User: The target is the Mutator MutT protein from Legionella.

Target sequence: MTELKEKTRDLHAIATEIQAIAQIGLAYSKDPFDLERYQQLMRIAAELFSPLCDLNSEHLSVEFLTEIGYSCPKIDVRAFIRKDDQLLLVREAQDNKWSLPGGWADVNLSPSECVAKEVLEETGLICQVNRLLALWDTAKHDHPPHWPYIYKCIFDCSIMGGEFSVSHEISDVRFFPLDDLPPLSRYRITVSQIEKLVDLQSDGTLCTVYD

Starting minibinder sequence: SRRVREAQRKSESMRRALERSISVIRAQGESPLTDELIRELEDLLRNNEEYRTRKIARLREEDRRTGRGQ

A model of the two together, with the target as the first chain:
């Protein structure tokens, strides 16, 4: 178990590194022979990620080409909202699993503005963003390996109004008791992370945690 | 010259990444997939070294003809 997790983490790290080198090289190199090497590295990265992500390498190669420029971790923002000791979750249409409301950070919005926007769009609720609870490198946590590389920002939020509604990406919105959570989207959130977030939200004297 | 040094740095960065990757993949154990990936990485490593050598030689010759290397 521990040895298999370490081997998987090592393989994910080199797959990530190769993909990043290829992406940066394709973005900034002007030498046609170097560009050929970077294209070959991109194919190799897809082959390395394929068994890790259970996706076919041709699909991954296409996805990799949608990213242009310097390779940076993506920023994901999430809202941690509780009411009467129940946790607000959204069901992802893609896999029918539940996660915290949130998504990619957008340009021209601060992280707190991004999370408030995601809550409104995905749940119909208007929230106040209170403080940052956690900033986590998802590769350091018990998530399945994936591309792209993600830093996740999780905010303590309170409901200020609004009415439940969903988006085309979100099929359901509900509050759940902490002792009866639905099937979670393991790519987006884990039970151990929720447990830590409950502690952080419940004690305002605790500092933001990070990796 | 600056062009020669930049070409050397880029080649060295790619070489280190390829060598690290081969090492990590070998540690995963033998399989048809890992063997094929290692062969492909080793071919890329050789091609990168051969191309780099020719490119650096060409850049140095250009510097000599134009006086940039002085």
């Amino acid at each position: 178990m521990t040895e298999l997790k370490e081997k998987t983490r090592d393989l994910h790290a080199i797959a990530t590194e190769i993909q990043a080198i290829a992406q940066i090289g394709l973005a900034y190199s002007k030498d046609p022979f170097d560009l050929e090497r970077y294209q070959q590295l991109m194919r190799i990265a897809a082959e390395l990620f394929s068994p890790l992500c259970d996706l076919n390498s041709e699909h991954l190669s296409v996805e990799f080409l949608t990213e242009i420029g310097y390779s940076c971790p993506k920023i994901d923002v999430r809202a941690f909202i509780r009411k009467d000791d129940q946790l607000l979750l959204v069901r992802e249409a893609q896999d029918n699993k539940w996660s915290l409301p949130g998504g990619w950070a957008d340009v021209n919005l601060s992280p707190s503005e991004c999370v408030a926007k995601e809550v409104l769009e995905e749940t119909g609720l208007i929230c106040q963003v209170n403080r940052l609870l956690a900033l986590w490198d998802t590769a350091k946590h018990d998530h399945p390996p994936h591309w792209p590389y993600i830093y996740k920002c999780i905010f303590d939020c309170s409901i200020m109004g609004g009415e439940f509604s969903v988006s085309h990406e979100i099929s359901d919105v509900r509050f759940f008791p902490l002792d009866d959570l639905p099937p979670l989207s393991r790519y987006r959130i884990t039970v151990s992370q929720i447990e830590k977030l409950v502690d952080l939200q419940s004690d305002g004297t605790l500092c933001t945690v990070y990796d | 010259s600056r062009r020669v040094r930049e070409a050397q740095r880029k080649s060295e960065s790619m070489r280190r990444a390829l060598e690290r990757s081969i090492s990590v993949i070998r540690a995963q154990g033998e399989s048809p997939l890992t063997d094929e990936l290692i062969r492909e990485l080793e071919d890329l490593l050789r091609n990168n070294e051969e191309y780099r050598t020719r490119k650096i030689a060409r850049l140095r010759e250009e510097d000599r003809r134009t006086g940039r290397g002085q």

Reply: Every structure and binding outcome here is a computed prediction, not a measurement.

User: Binder Gln28, in helix 1, hydrogen-bonds to target Lys7's backbone and touches Lys7 and Leu11. Where does Gln28Asp stand relative to the start?

Reply: Behind it in predicted binding, with no reliable pose. Aspartate is shorter and lacks the amide, so it probably loses that hydrogen bond.

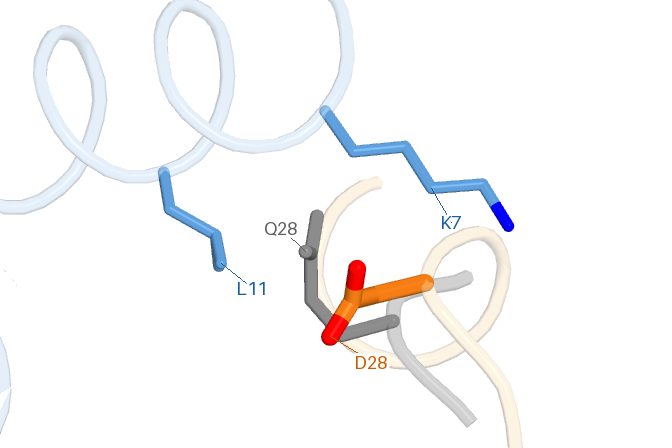
Gln28Asp, with the old side chain gray, the new one orange, and target Lys7 and Leu11 blue. Here and below, any dashes link polar atoms that lie close in one sampled model; some don't hold up in repeat predictions, and the text doesn't count them.

User: Binder Val24, in helix 1, rests against target Asp10 and Ile14. True or false: Val24Tyr leaves binding about equal?

Reply: False; predicted binding is worse, and the placement is uncertain. The ring may be too bulky here.

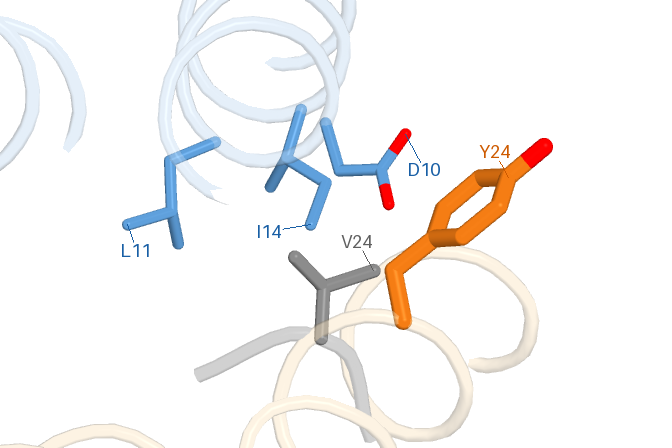
Val24Tyr beside target Asp10, Leu11 and Ile14.

User: Does Val24Met, at that same contact, favor binding or disfavor it?

Reply: The prediction disfavors it, again without a dependable pose. Both larger replacements lose, suggesting that space is limited.

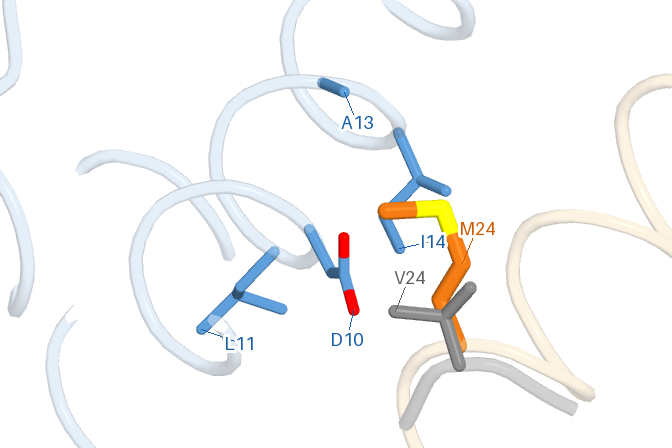
Val24Met overlaid on the earlier pose, with target Asp10, Leu11, Ala13 and Ile14.

User: Is binding gained or reduced when Gln28Trp replaces the amide beside target Lys7 and Leu11?

Reply: Predicted binding is reduced, so the start remains the running best. No clear pose emerges, but the large indole probably cannot reproduce glutamine's hydrogen-bond geometry.

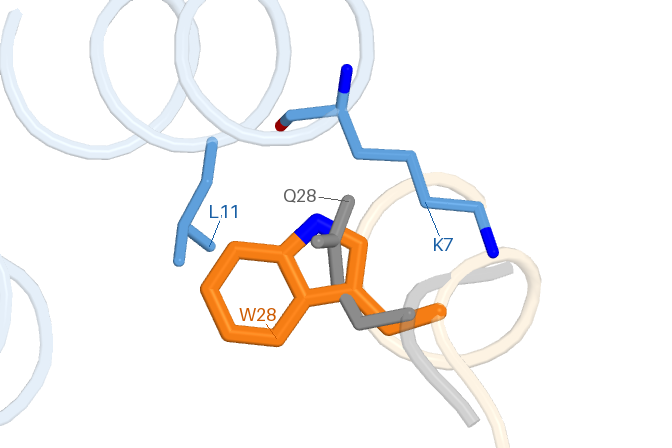
Gln28Trp overlaid on the earlier pose, with target Lys7 and Leu11.

User: Binder Asn47, in helix 2, has no consistent target contact. Is binding lower or higher after Asn47Glu?

Reply: Higher in the prediction, making this the running best. Glu47 forms a salt bridge with target Arg37, while binder Lys55 loses one with target Asp34. The new pairing may help, as may glutamate's greater preference for helices.

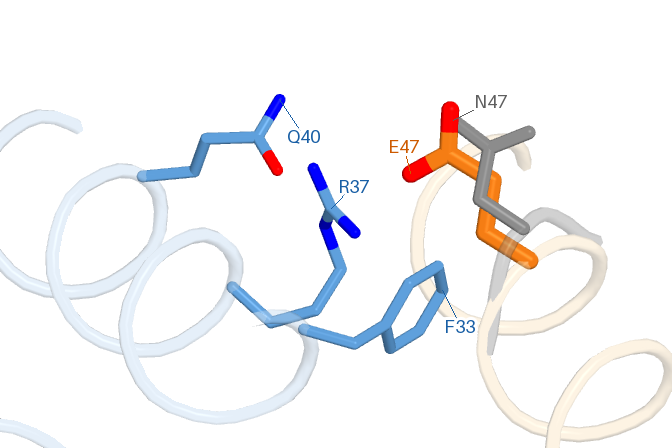
Asn47Glu beside target Phe33, Arg37 and Gln40.

User: With Glu47 in place, would Gln28Asp, removing the amide that bonds to target Lys7, be a step backward?

Reply: Yes, predicted binding worsens greatly, and the pose is unreliable. Losing in both backgrounds suggests that glutamine's reach and hydrogen bonding matter.

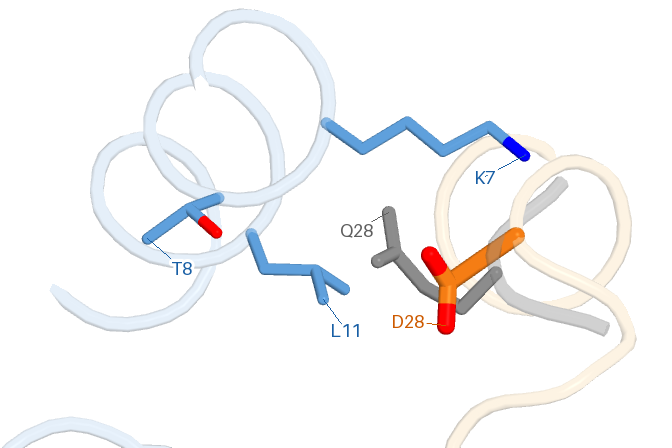
Gln28Asp beside target Lys7, Thr8 and Leu11.

User: Binder Lys55, in helix 2, forms a salt bridge with target Asp31. Where does Lys55Arg stand against the running best?

Reply: About level in predicted binding, so Lys55 stays. Arginine keeps that bridge, which may explain the tie, although binder Glu47 loses its bridge to target Arg37.

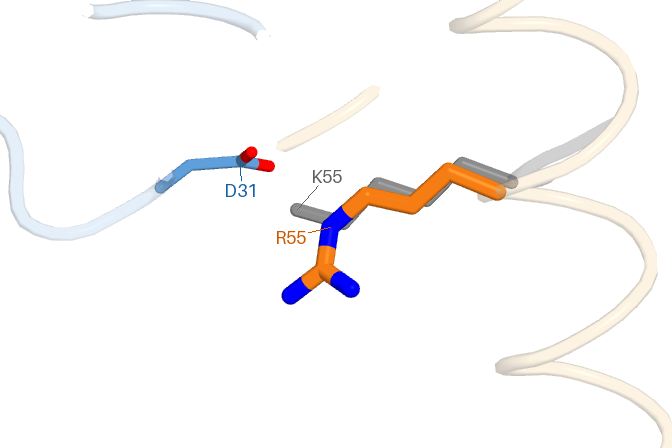
Lys55Arg beside target Asp31.

User: Binder Ala17, in helix 1, only grazes target Glu17 and Ile21. True or false: the Ala17Leu variant and the running best bind about equally?

Reply: False; it is predicted to bind better and is carried forward. Leucine settles against both residues, probably filling space that alanine leaves empty. Binder Arg52 also gains a salt bridge with target Asp31.

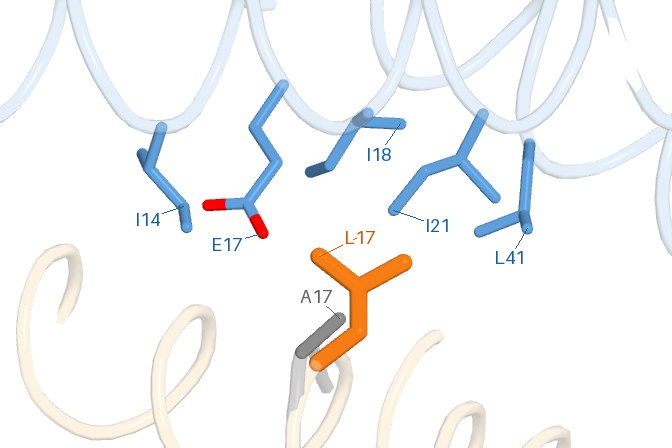
Ala17Leu beside target Ile14, Glu17, Ile18, Ile21 and Leu41.

User: Binder Glu47 pairs with target Arg37. Does Glu47Trp favor binding or disfavor it?

Reply: The prediction disfavors it. Tryptophan hydrogen-bonds to target Asp34 and contacts Asp34, Arg37 and Tyr38. However, binder Met14 loses target Tyr38, and binder Gln28 loses its hydrogen bond to target Lys7 and its Leu11 contact. Accommodating the ring may shift the whole binder.

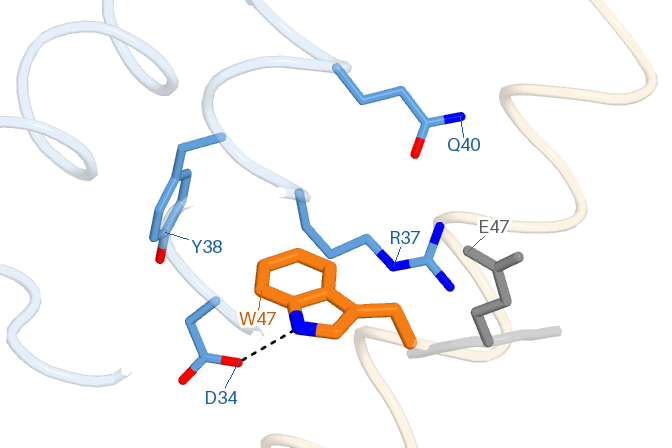
Glu47Trp beside target Asp34, Arg37, Tyr38 and Gln40.

User: Is binding gained or reduced when Glu47Ala removes that same charge pair?

Reply: Neither; predicted binding is about unchanged, and Glu47 stays. Alanine just brushes target Phe33. Binder Leu17 and Val24 pick up target Ile18 and Leu11 respectively, while binder Met14 loses target Tyr38. The bridge seems dispensable, so glutamate's advantage over asparagine may reflect helix preference, which alanine shares.

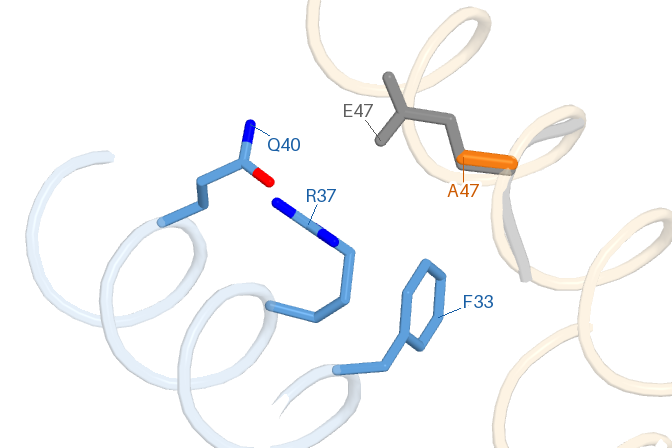
Glu47Ala beside target Phe33, Arg37 and Gln40.

User: Binder Arg20, in helix 1, touches target Ile14 and forms a salt bridge with target Glu17. Is binding lower or higher after Arg20Met?

Reply: Lower, as modelled. Methionine keeps the Ile14 contact but cannot pair with Glu17, which is the likely cost. Binder Leu44 also loses contact with target Arg37.

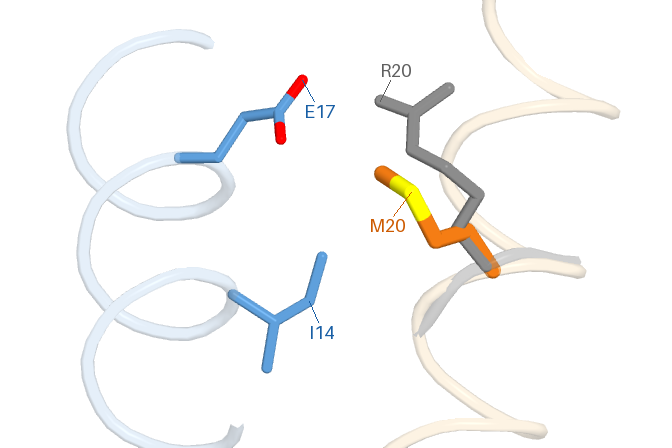
Arg20Met beside target Ile14 and Glu17.

User: Binder Leu44, in helix 2, lies against target Arg37, Gln40 and Leu41. Would Leu44Ile be a step backward?

Reply: No, a predicted step forward, and the new running best. Isoleucine retains only target Gln40. Binder Leu17 and Ile25 gain target Ile18 and Ile14 respectively, while binder Met14 and Ser21 lose target Tyr38 and Ile14. The local contacts don't explain the gain; helix 1 may sit better.

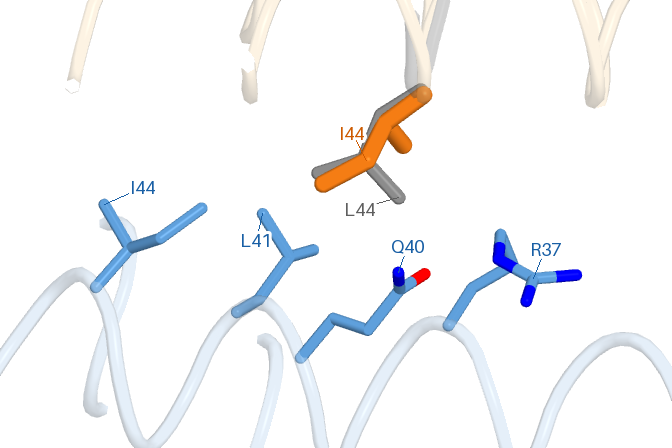
Leu44Ile beside target Arg37, Gln40, Leu41 and Ile44.

User: Binder Leu41, in helix 2, contacts target Ile44. Where does Leu41Ile stand against the running best?

Reply: Far behind in predicted binding. Isoleucine still touches target Ile44, though binder Arg52 loses its bridge to target Asp31. The contacts hardly explain so large a drop; branching near the backbone may fit poorly here.

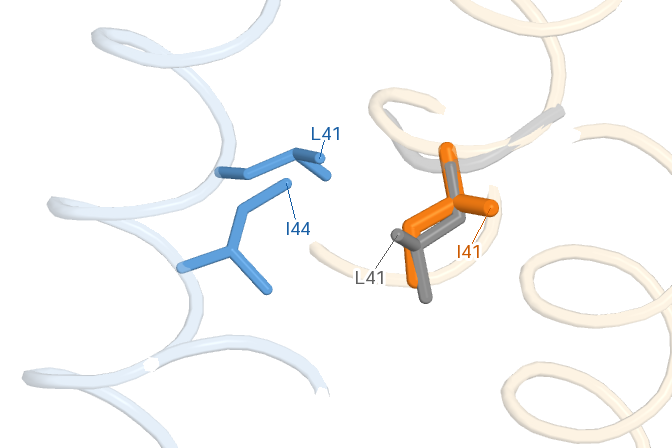
Leu41Ile beside target Leu41 and Ile44.

User: Binder Ile25, in helix 1, nestles against target Ile14 and Leu48. True or false: Ile25Arg leaves binding about equal?

Reply: False; predicted binding is far worse, with no trustworthy pose. A long, charged side chain probably cannot settle into this hydrophobic patch.

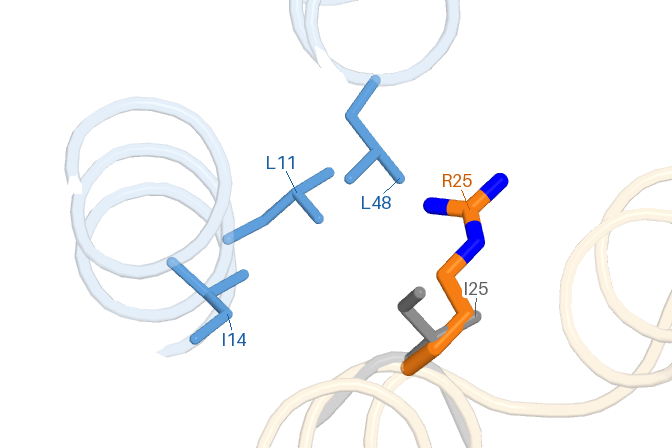
Ile25Arg beside target Leu11, Ile14 and Leu48.

User: Binder Thr34, in helix 2, makes no lasting target contact. Does Thr34Tyr favor binding or disfavor it?

Reply: The prediction favors it, so it joins the running best. Tyrosine reaches target Leu11, plausibly extending the hydrophobic interface. Binder Lys10 also gains a salt bridge with target Asp34.

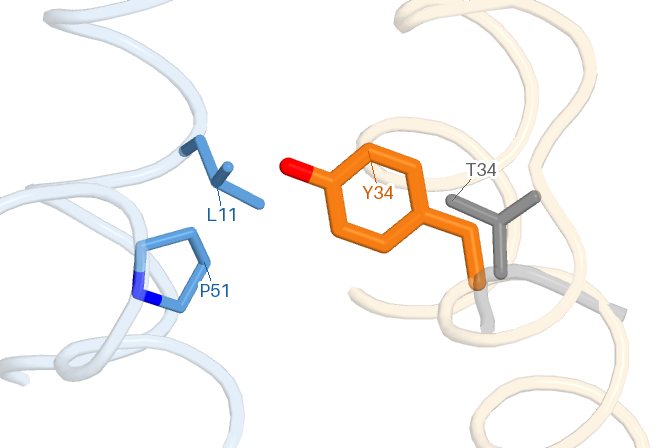
Thr34Tyr beside target Leu11 and Pro51.

User: Binder Arg52, in helix 2, now pairs with target Asp34. Is binding gained or reduced with Arg52Pro?

Reply: Sharply reduced in the prediction. Proline holds no stable target contact. Binder Lys55 gains a bridge to target Asp34, but binder Lys10 loses its own, and binder Tyr34 leaves target Leu11. Besides removing a charge, proline probably distorts the helix.

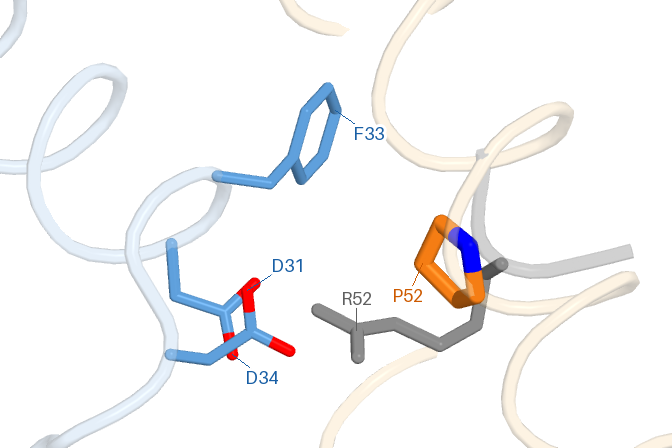
Arg52Pro beside target Asp31, Phe33 and Asp34.

User: Binder Leu37, in helix 2, touches target Ile44, Glu47 and Leu48. Is binding lower or higher after Leu37Arg?

Reply: Neither; predicted binding is essentially the same, so Leu37 stays. Arginine keeps target Glu47 and Leu48, its carbon chain perhaps standing in for leucine. Binder Glu40 takes up target Ile44, and binder Ile44 gains target Leu41, while binder Lys10 and Leu17 lose target Asp34 and Ile18 respectively.

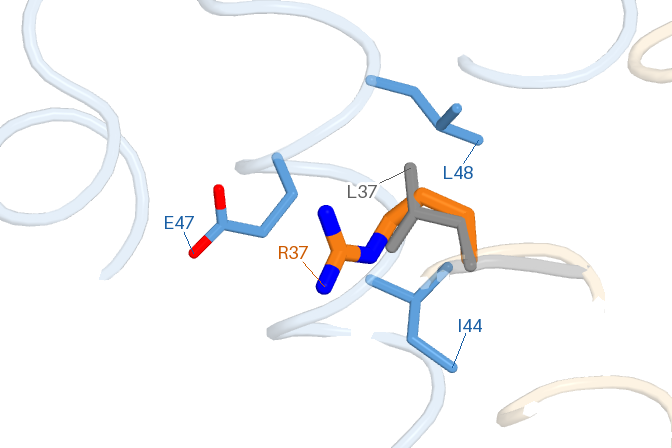
Leu37Arg beside target Ile44, Glu47 and Leu48.

User: Which design is best overall?

Reply: The variant combining Ala17Leu, Thr34Tyr, Leu44Ile and Asn47Glu. Its modelled interface is confident, and it is predicted to bind far better than the start.

Its sequence: SRRVREAQRKSESMRRLLERSISVIRAQGESPLYDELIRELEDILRENEEYRTRKIARLREEDRRTGRGQ

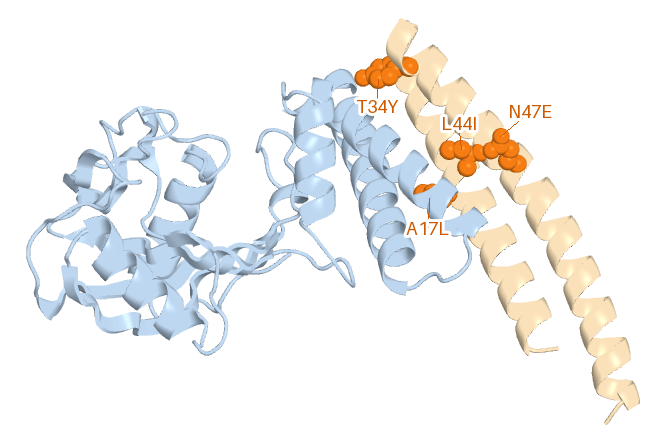
The final complex, with the target pale blue, the binder pale orange, and side chains that differ from the start as orange spheres.

User: What does this target want from a binder?

Reply: The predictions favor a closely fitted hydrophobic center. On binder helix 1, that means leucine at 17 against target Ile18 and Ile21, compact valine at 24 against target Ile14, and isoleucine at 25 against target Ile14 and Leu48. On helix 2, they favor tyrosine at 34 reaching target Leu11, leucine at 41 and isoleucine at 44; even these two isomers are not interchangeable.

Around that center, they favor binder Gln28 bonding to target Lys7's backbone and binder Arg20 pairing with target Glu17. Binder Lys10, Arg52 and Lys55 offer positive charge to target Asp31 and Asp34. The binder tolerates arginine at 37 or 55, and alanine at 47.

The predictions argue against larger side chains at binder position 24, arginine at 25, aspartate or tryptophan at 28, losing the charge at 20, isoleucine at 41, tryptophan at 47 and proline at 52.